User: The target is a protein-tyrosine-phosphatase from Bacillaceae.

Target sequence: MTSVLFVCLGNICRSPMAEAIFRDLVRREGLESKIHIDSAGIREWHSGSPPHQGTQEVLAKHGISYDGIYGRQVTKGDLEKFDLIIVMDNKNLSSIRQLAEKKETHAYLLTDFILGTEYTEVPDPFHTGEFDKAYQLIEKGCQGLLETVCPKEKH

Starting binder: MRIRIDGTLTMDGDNYTLDSEVTIDDLPSNITEVKVGIDADYDEDDGELNLDVDALLIYNDGDEELYDGSFTLTEDITKTEDSVDFTPTMDINL

Co-folded model of the target and the binder:
Amino acid sequence: MTSVLFVCLGNICRSPMAEAIFRDLVRREGLESKIHIDSAGIREWHSGSPPHQGTQEVLAKHGISYDGIYGRQVTKGDLEKFDLIIVMDNKNLSSIRQLAEKKETHAYLLTDFILGTEYTEVPDPFHTGEFDKAYQLIEKGCQGLLETVCPKEKH
Amino acid sequence: MRIRIDGTLTMDGDNYTLDSEVTIDDLPSNITEVKVGIDADYDEDDGELNLDVDALLIYNDGDEELYDGSFTLTEDITKTEDSVDFTPTMDINL
């Protein structure tokens, strides 16, 4: 069982989108028993909230469920429990490393899993309003992440 | 609008504790609430305090806006044996 935690600032736009997309991808590949998926935010501000309306709309457009996804703050316990911490931008990465203090963490940018992309971060649609662009980038990142977490056995 | 932060980062062994007070100057009347988040890290090798500040503005009609800023402070801090004091400001033009 591999566990993956997606993290963004507020856990209402990017990380819930990533959780929903990755969960749908894992389900379509028949890997639900092998991969545990969650999301959290650097800030507690939207704890208990469903995904942002824009995230809900783009997920629905692609037929992806966001049922059961609610905002919460990331904890130090999360850094110990999850095998992979996947963040959306360098500010998120810095925040996770500060929460970990001196301990080793397995925190990576989602865009690290997209080969040949010009993007080094997933832009925050809270600022940009561009939920469709965030979706496309996150989907590509989730595909590459799955290849990393559960590589195909045949060459 | 101005966000004034008066903070102390306490380094107690492996645990870092951030205590802060936030004062909002010139808050427009159409803003219901301002929520401020602060991440702080002190680099003892370089004598640098790195701050990431984000502010969520909640308007009377329920709209929200997010602003952020990053600070690297070297001369604008007061270092003691176990703590670092800092008083940055963040200006938001509305």

Advisor: All structures and outcomes here are computed predictions, untested by experiment.

User: What does L56S+E64V do? Binder L56 rests against target W45 and F126, while binder E64 touches F126 and hydrogen-bonds to target H46.

Advisor: Computed binding goes down sharply, so the starting design remains the parent, the best design so far. The variant has no reliable placement. Serine probably covers the aromatic rings poorly, and valine cannot make glutamate's hydrogen bond.

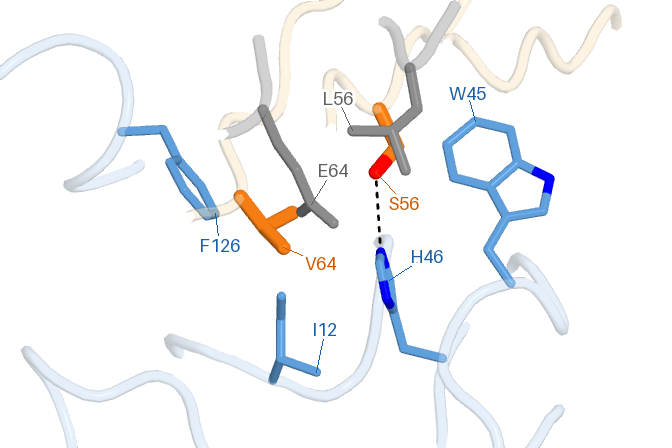
L56S+E64V near target W45, H46 and F126, with old side chains gray, new ones orange and target residues blue. Each close-up shows one of several predicted models, with close polar atoms joined by dashes; the text counts only contacts that most of the models share.

User: What about E64D+L66M? Binder E64 reaches target H46 and F126; binder L66 contacts target L9, W45, F126 and H127, with a backbone hydrogen bond to H127.

Advisor: This lowers computed binding. Methionine keeps leucine's neighbors but loses the backbone bond, and binder L56 loses F126. Aspartate only grazes H46 and F126, probably because it is shorter than glutamate.

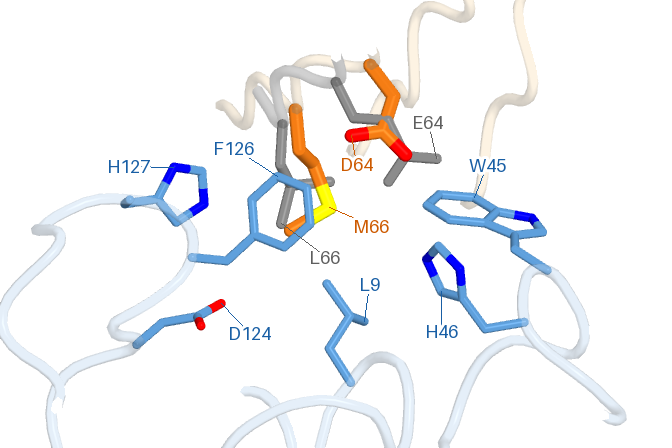
E64D+L66M beside target L9, W45, H46, F126 and H127.

User: And K35I+E64N? Binder K35 lies against target W45, and E64 bonds to target H46.

Advisor: Computed binding drops steeply, and the binder's position becomes uncertain. Asparagine may also be too short for H46, though K35I could contribute.

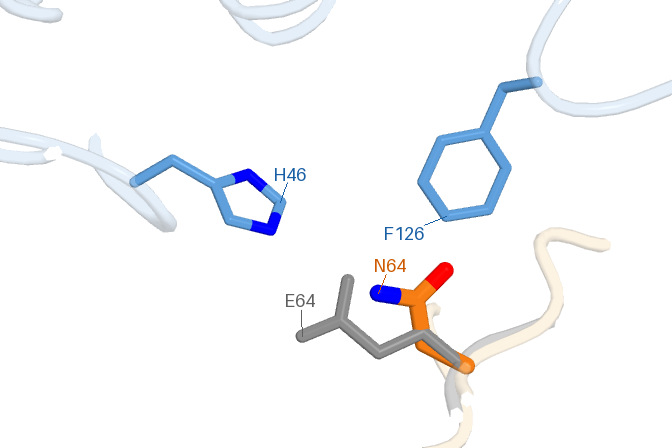
E64N overlaid on the parent's pose, near target H46 and F126.

User: In K35E+G37L, the lysine on target W45 changes along with a glycine that skims target R43 and W45. What happens?

Advisor: Computed binding goes far down, with no dependable complex predicted. Leucine may crowd R43 and W45 where glycine leaves room.

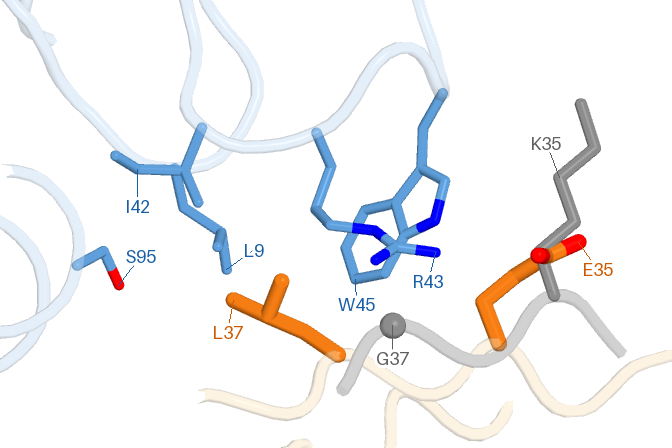
K35E+G37L near target R43 and W45.

User: How does V36P+D68P fare? Binder V36 hardly meets target W45, and D68 only brushes target K91 and H127.

Advisor: Computed binding goes down. Binder P36 and K35 gain backbone-mediated hydrogen bonds with W45, but binder A40 loses its backbone bond to target Q98. Proline lacks a backbone NH and may distort both strands.

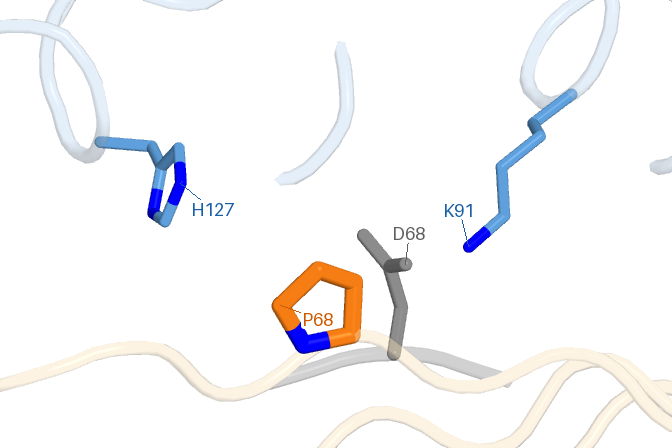
D68P beside target K91 and H127.

User: What about K35Y+D39Y? Binder K35 touches target W45; D39 forms a salt bridge with target R43 and a hydrogen bond with target S95.

Advisor: Computed binding goes up, and this variant becomes the parent. Binder Y35 stays on W45, while Y39 trades the polar bonds for packing against the target helix at S94, S95 and Q98. Binder N15, Y16 and L56 gain contact with target E101, Q98 and H46, respectively, although binder E64 loses target F126 and binder L66 loses W45. Broad rings plausibly cover these surfaces better, but neither substitution is tested alone.

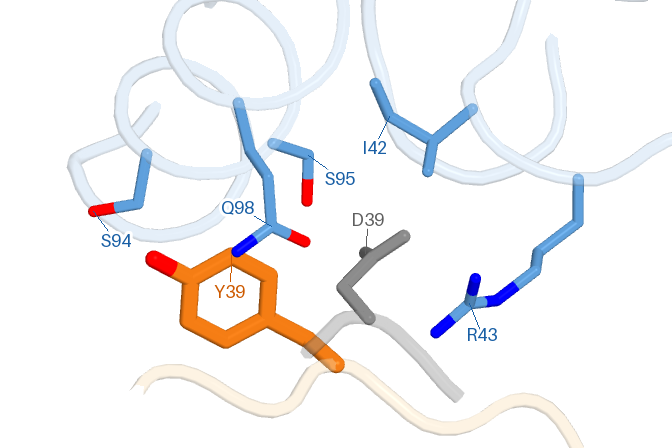
D39Y near target R43, S94, S95 and Q98.

User: What follows from Y39R+D52N? Binder Y39 covers that helix, and D52 leans on target K91.

Advisor: A large fall in computed binding follows, without a trustworthy placement. Adding a positive charge and removing a negative one near target R43 and K91 may be unfavorable, as may losing the ring.

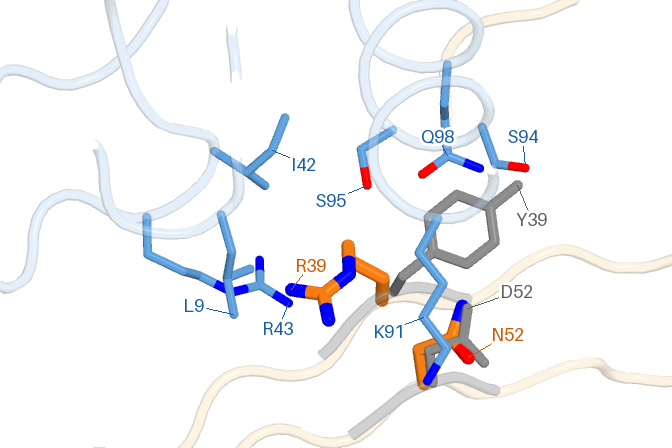
Y39R+D52N overlaid on the parent's pose, near target R43, K91, S95 and Q98.

User: And D14N+N15K? Binder D14, in a loop, touches target E101 and K102; N15, on the adjoining strand, touches E101.

Advisor: Computed binding rises, making this the new parent. Both positions keep the same partners, so contacts alone don't explain it. A more positive local charge may suit the acidic E101.

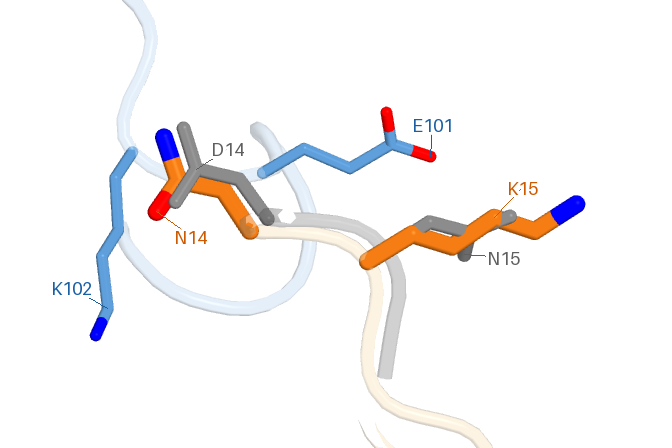
D14N+N15K beside target E101 and K102.

User: What does Y39L+D54Y do? Binder Y39 lies on the target helix, while D54 contacts target L9 and W45 and forms a salt bridge with target R43.

Advisor: It sends computed binding far down, leaving no convincing arrangement. Tyrosine cannot replace the charge that pairs with R43, and leucine may cover the helix less well.

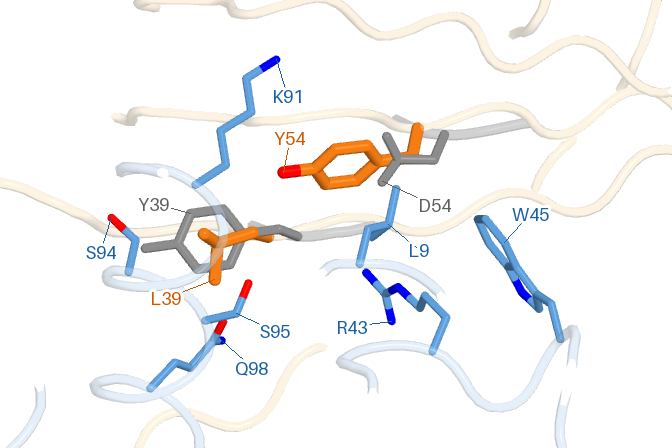
Y39L+D54Y near target L9, R43, W45, S95 and Q98.

User: How about Y35L+S70G? Binder Y35 sits against target W45, and S70 hydrogen-bonds to target K91.

Advisor: Computed binding is essentially unchanged, so the parent stays. Leucine still meets W45, suggesting that a ring is optional there. Glycine makes no lasting contact, but binder D68 trades its hydrogen bond to target H127 for a possibly compensating salt bridge with K91. Binder L56 loses target H46.

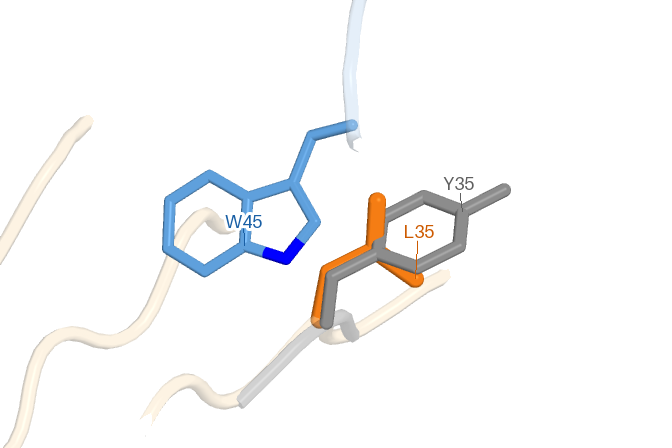
Y35L beside target W45.

User: And G37D+L66A? Binder G37 grazes target R43 and W45; L66 contacts target L9, F126 and H127 and has the backbone bond to H127.

Advisor: Computed binding falls sharply, and no reliable pose emerges. Alanine probably leaves the hydrophobic patch underfilled, and aspartate may not fit in glycine's place.

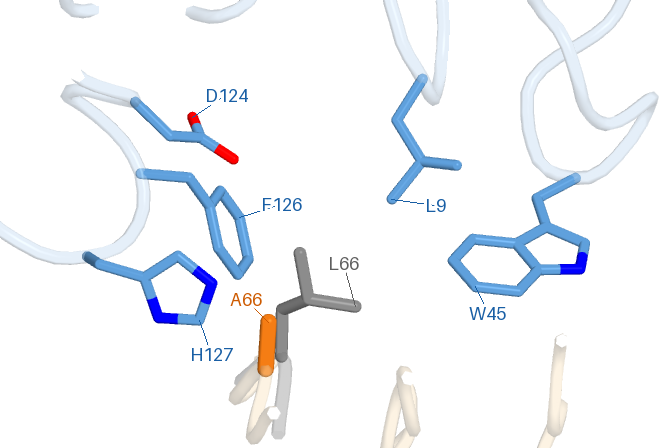
L66A near target L9, W45, F126 and H127.

User: What happens with Y39L+A40Y? Binder Y39 spans target S94, S95 and Q98, and A40 has a backbone hydrogen bond to Q98.

Advisor: Computed binding goes down a long way. Leucine meets target K91, S94 and S95, while the new tyrosine keeps the backbone bond and presses against Q98. Binder Y16 loses Q98, and binder N14 and K15 lose target E101, suggesting that this edge of the interface is displaced.

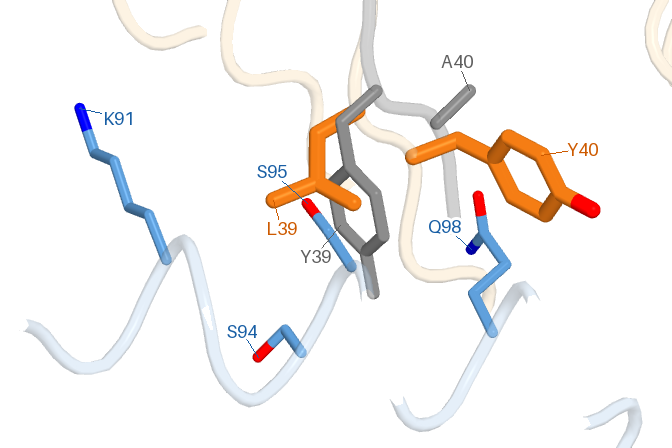
Y39L+A40Y beside target K91, S94, S95 and Q98.

User: What about Y16R+G37R? Binder Y16 touches target Q98 and hydrogen-bonds to target K102; G37 scarcely contacts target R43 and W45.

Advisor: The drop in computed binding is large, with the placement left uncertain. The arginines may be repelled by K102 and R43, and position 37 may again lack room.

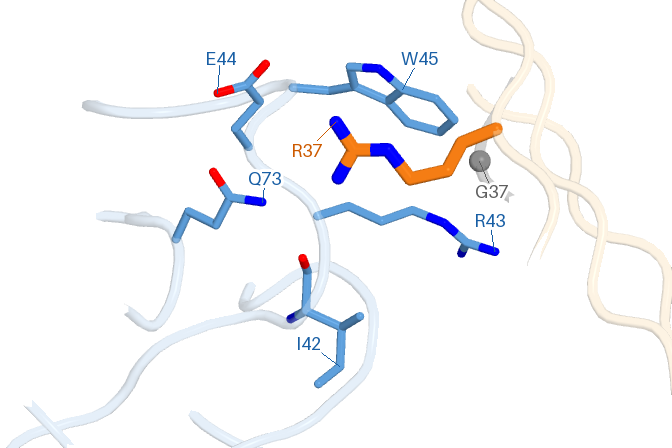
G37R near target R43, E44 and W45.

User: And K15N+A40L? Binder K15 rests on target E101, and A40 makes the backbone bond to target Q98.

Advisor: Computed binding goes down steeply. The backbone bond survives, but binder positions 14 and 15 leave E101, binder Y16 leaves Q98, and binder Y39 shifts from target S94 to K91. The lost charge, extra bulk at 40, or both may loosen this edge.

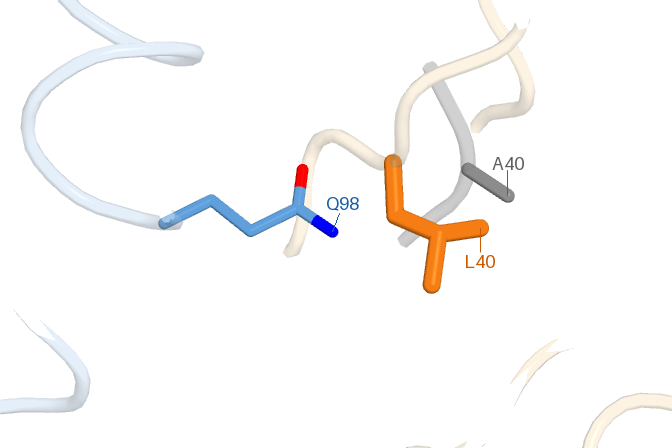
A40L beside target Q98.

User: How does Y35P+A55S fare? Binder Y35 lies against target W45, which binder A55 only brushes.

Advisor: Computed binding declines. Both positions keep similar contacts, and binder D68 gains a salt bridge with target K91, so the contacts offer no explanation. Proline may strain the strand.

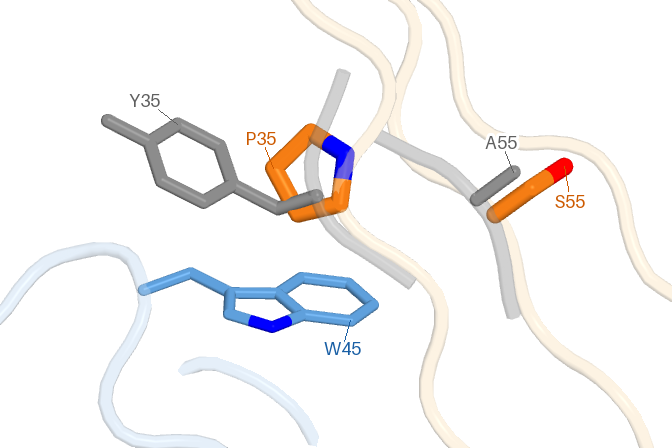
Y35P+A55S beside target W45.

User: Which design is best overall, and what does this target want?

Advisor: The best carries D14N+N15K+K35Y+D39Y, with computed binding far above the start and a confidently predicted interface.

Its sequence: MRIRIDGTLTMDGNKYTLDSEVTIDDLPSNITEVYVGIYADYDEDDGELNLDVDALLIYNDGDEELYDGSFTLTEDITKTEDSVDFTPTMDINL

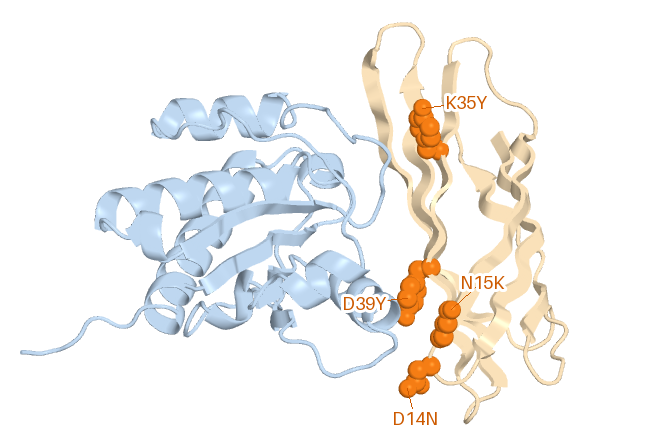
The whole complex, with the target pale blue, the binder pale orange and the D14N+N15K+K35Y+D39Y side chains as orange spheres.

Because substitutions come in pairs, individual preferences are inferences. The predictions favor binder leucines at 56 and 66 over the target's L9, W45, F126 and H127 patch, and tyrosine or leucine at 35 against W45. Around these, they favor binder D54 pairing with target R43, and binder E64, long enough to reach target H46.

Along the target helix, they favor binder Y39 across target S94, S95 and Q98, with binder Y16 and a small A40 also meeting Q98. Neutral N14 and positive K15 on the binder appear to suit target E101.

They argue against replacing binder G37, shrinking 56, 64 or 66, enlarging 40, putting proline in the contacting strands, or placing arginine near the target's basic residues.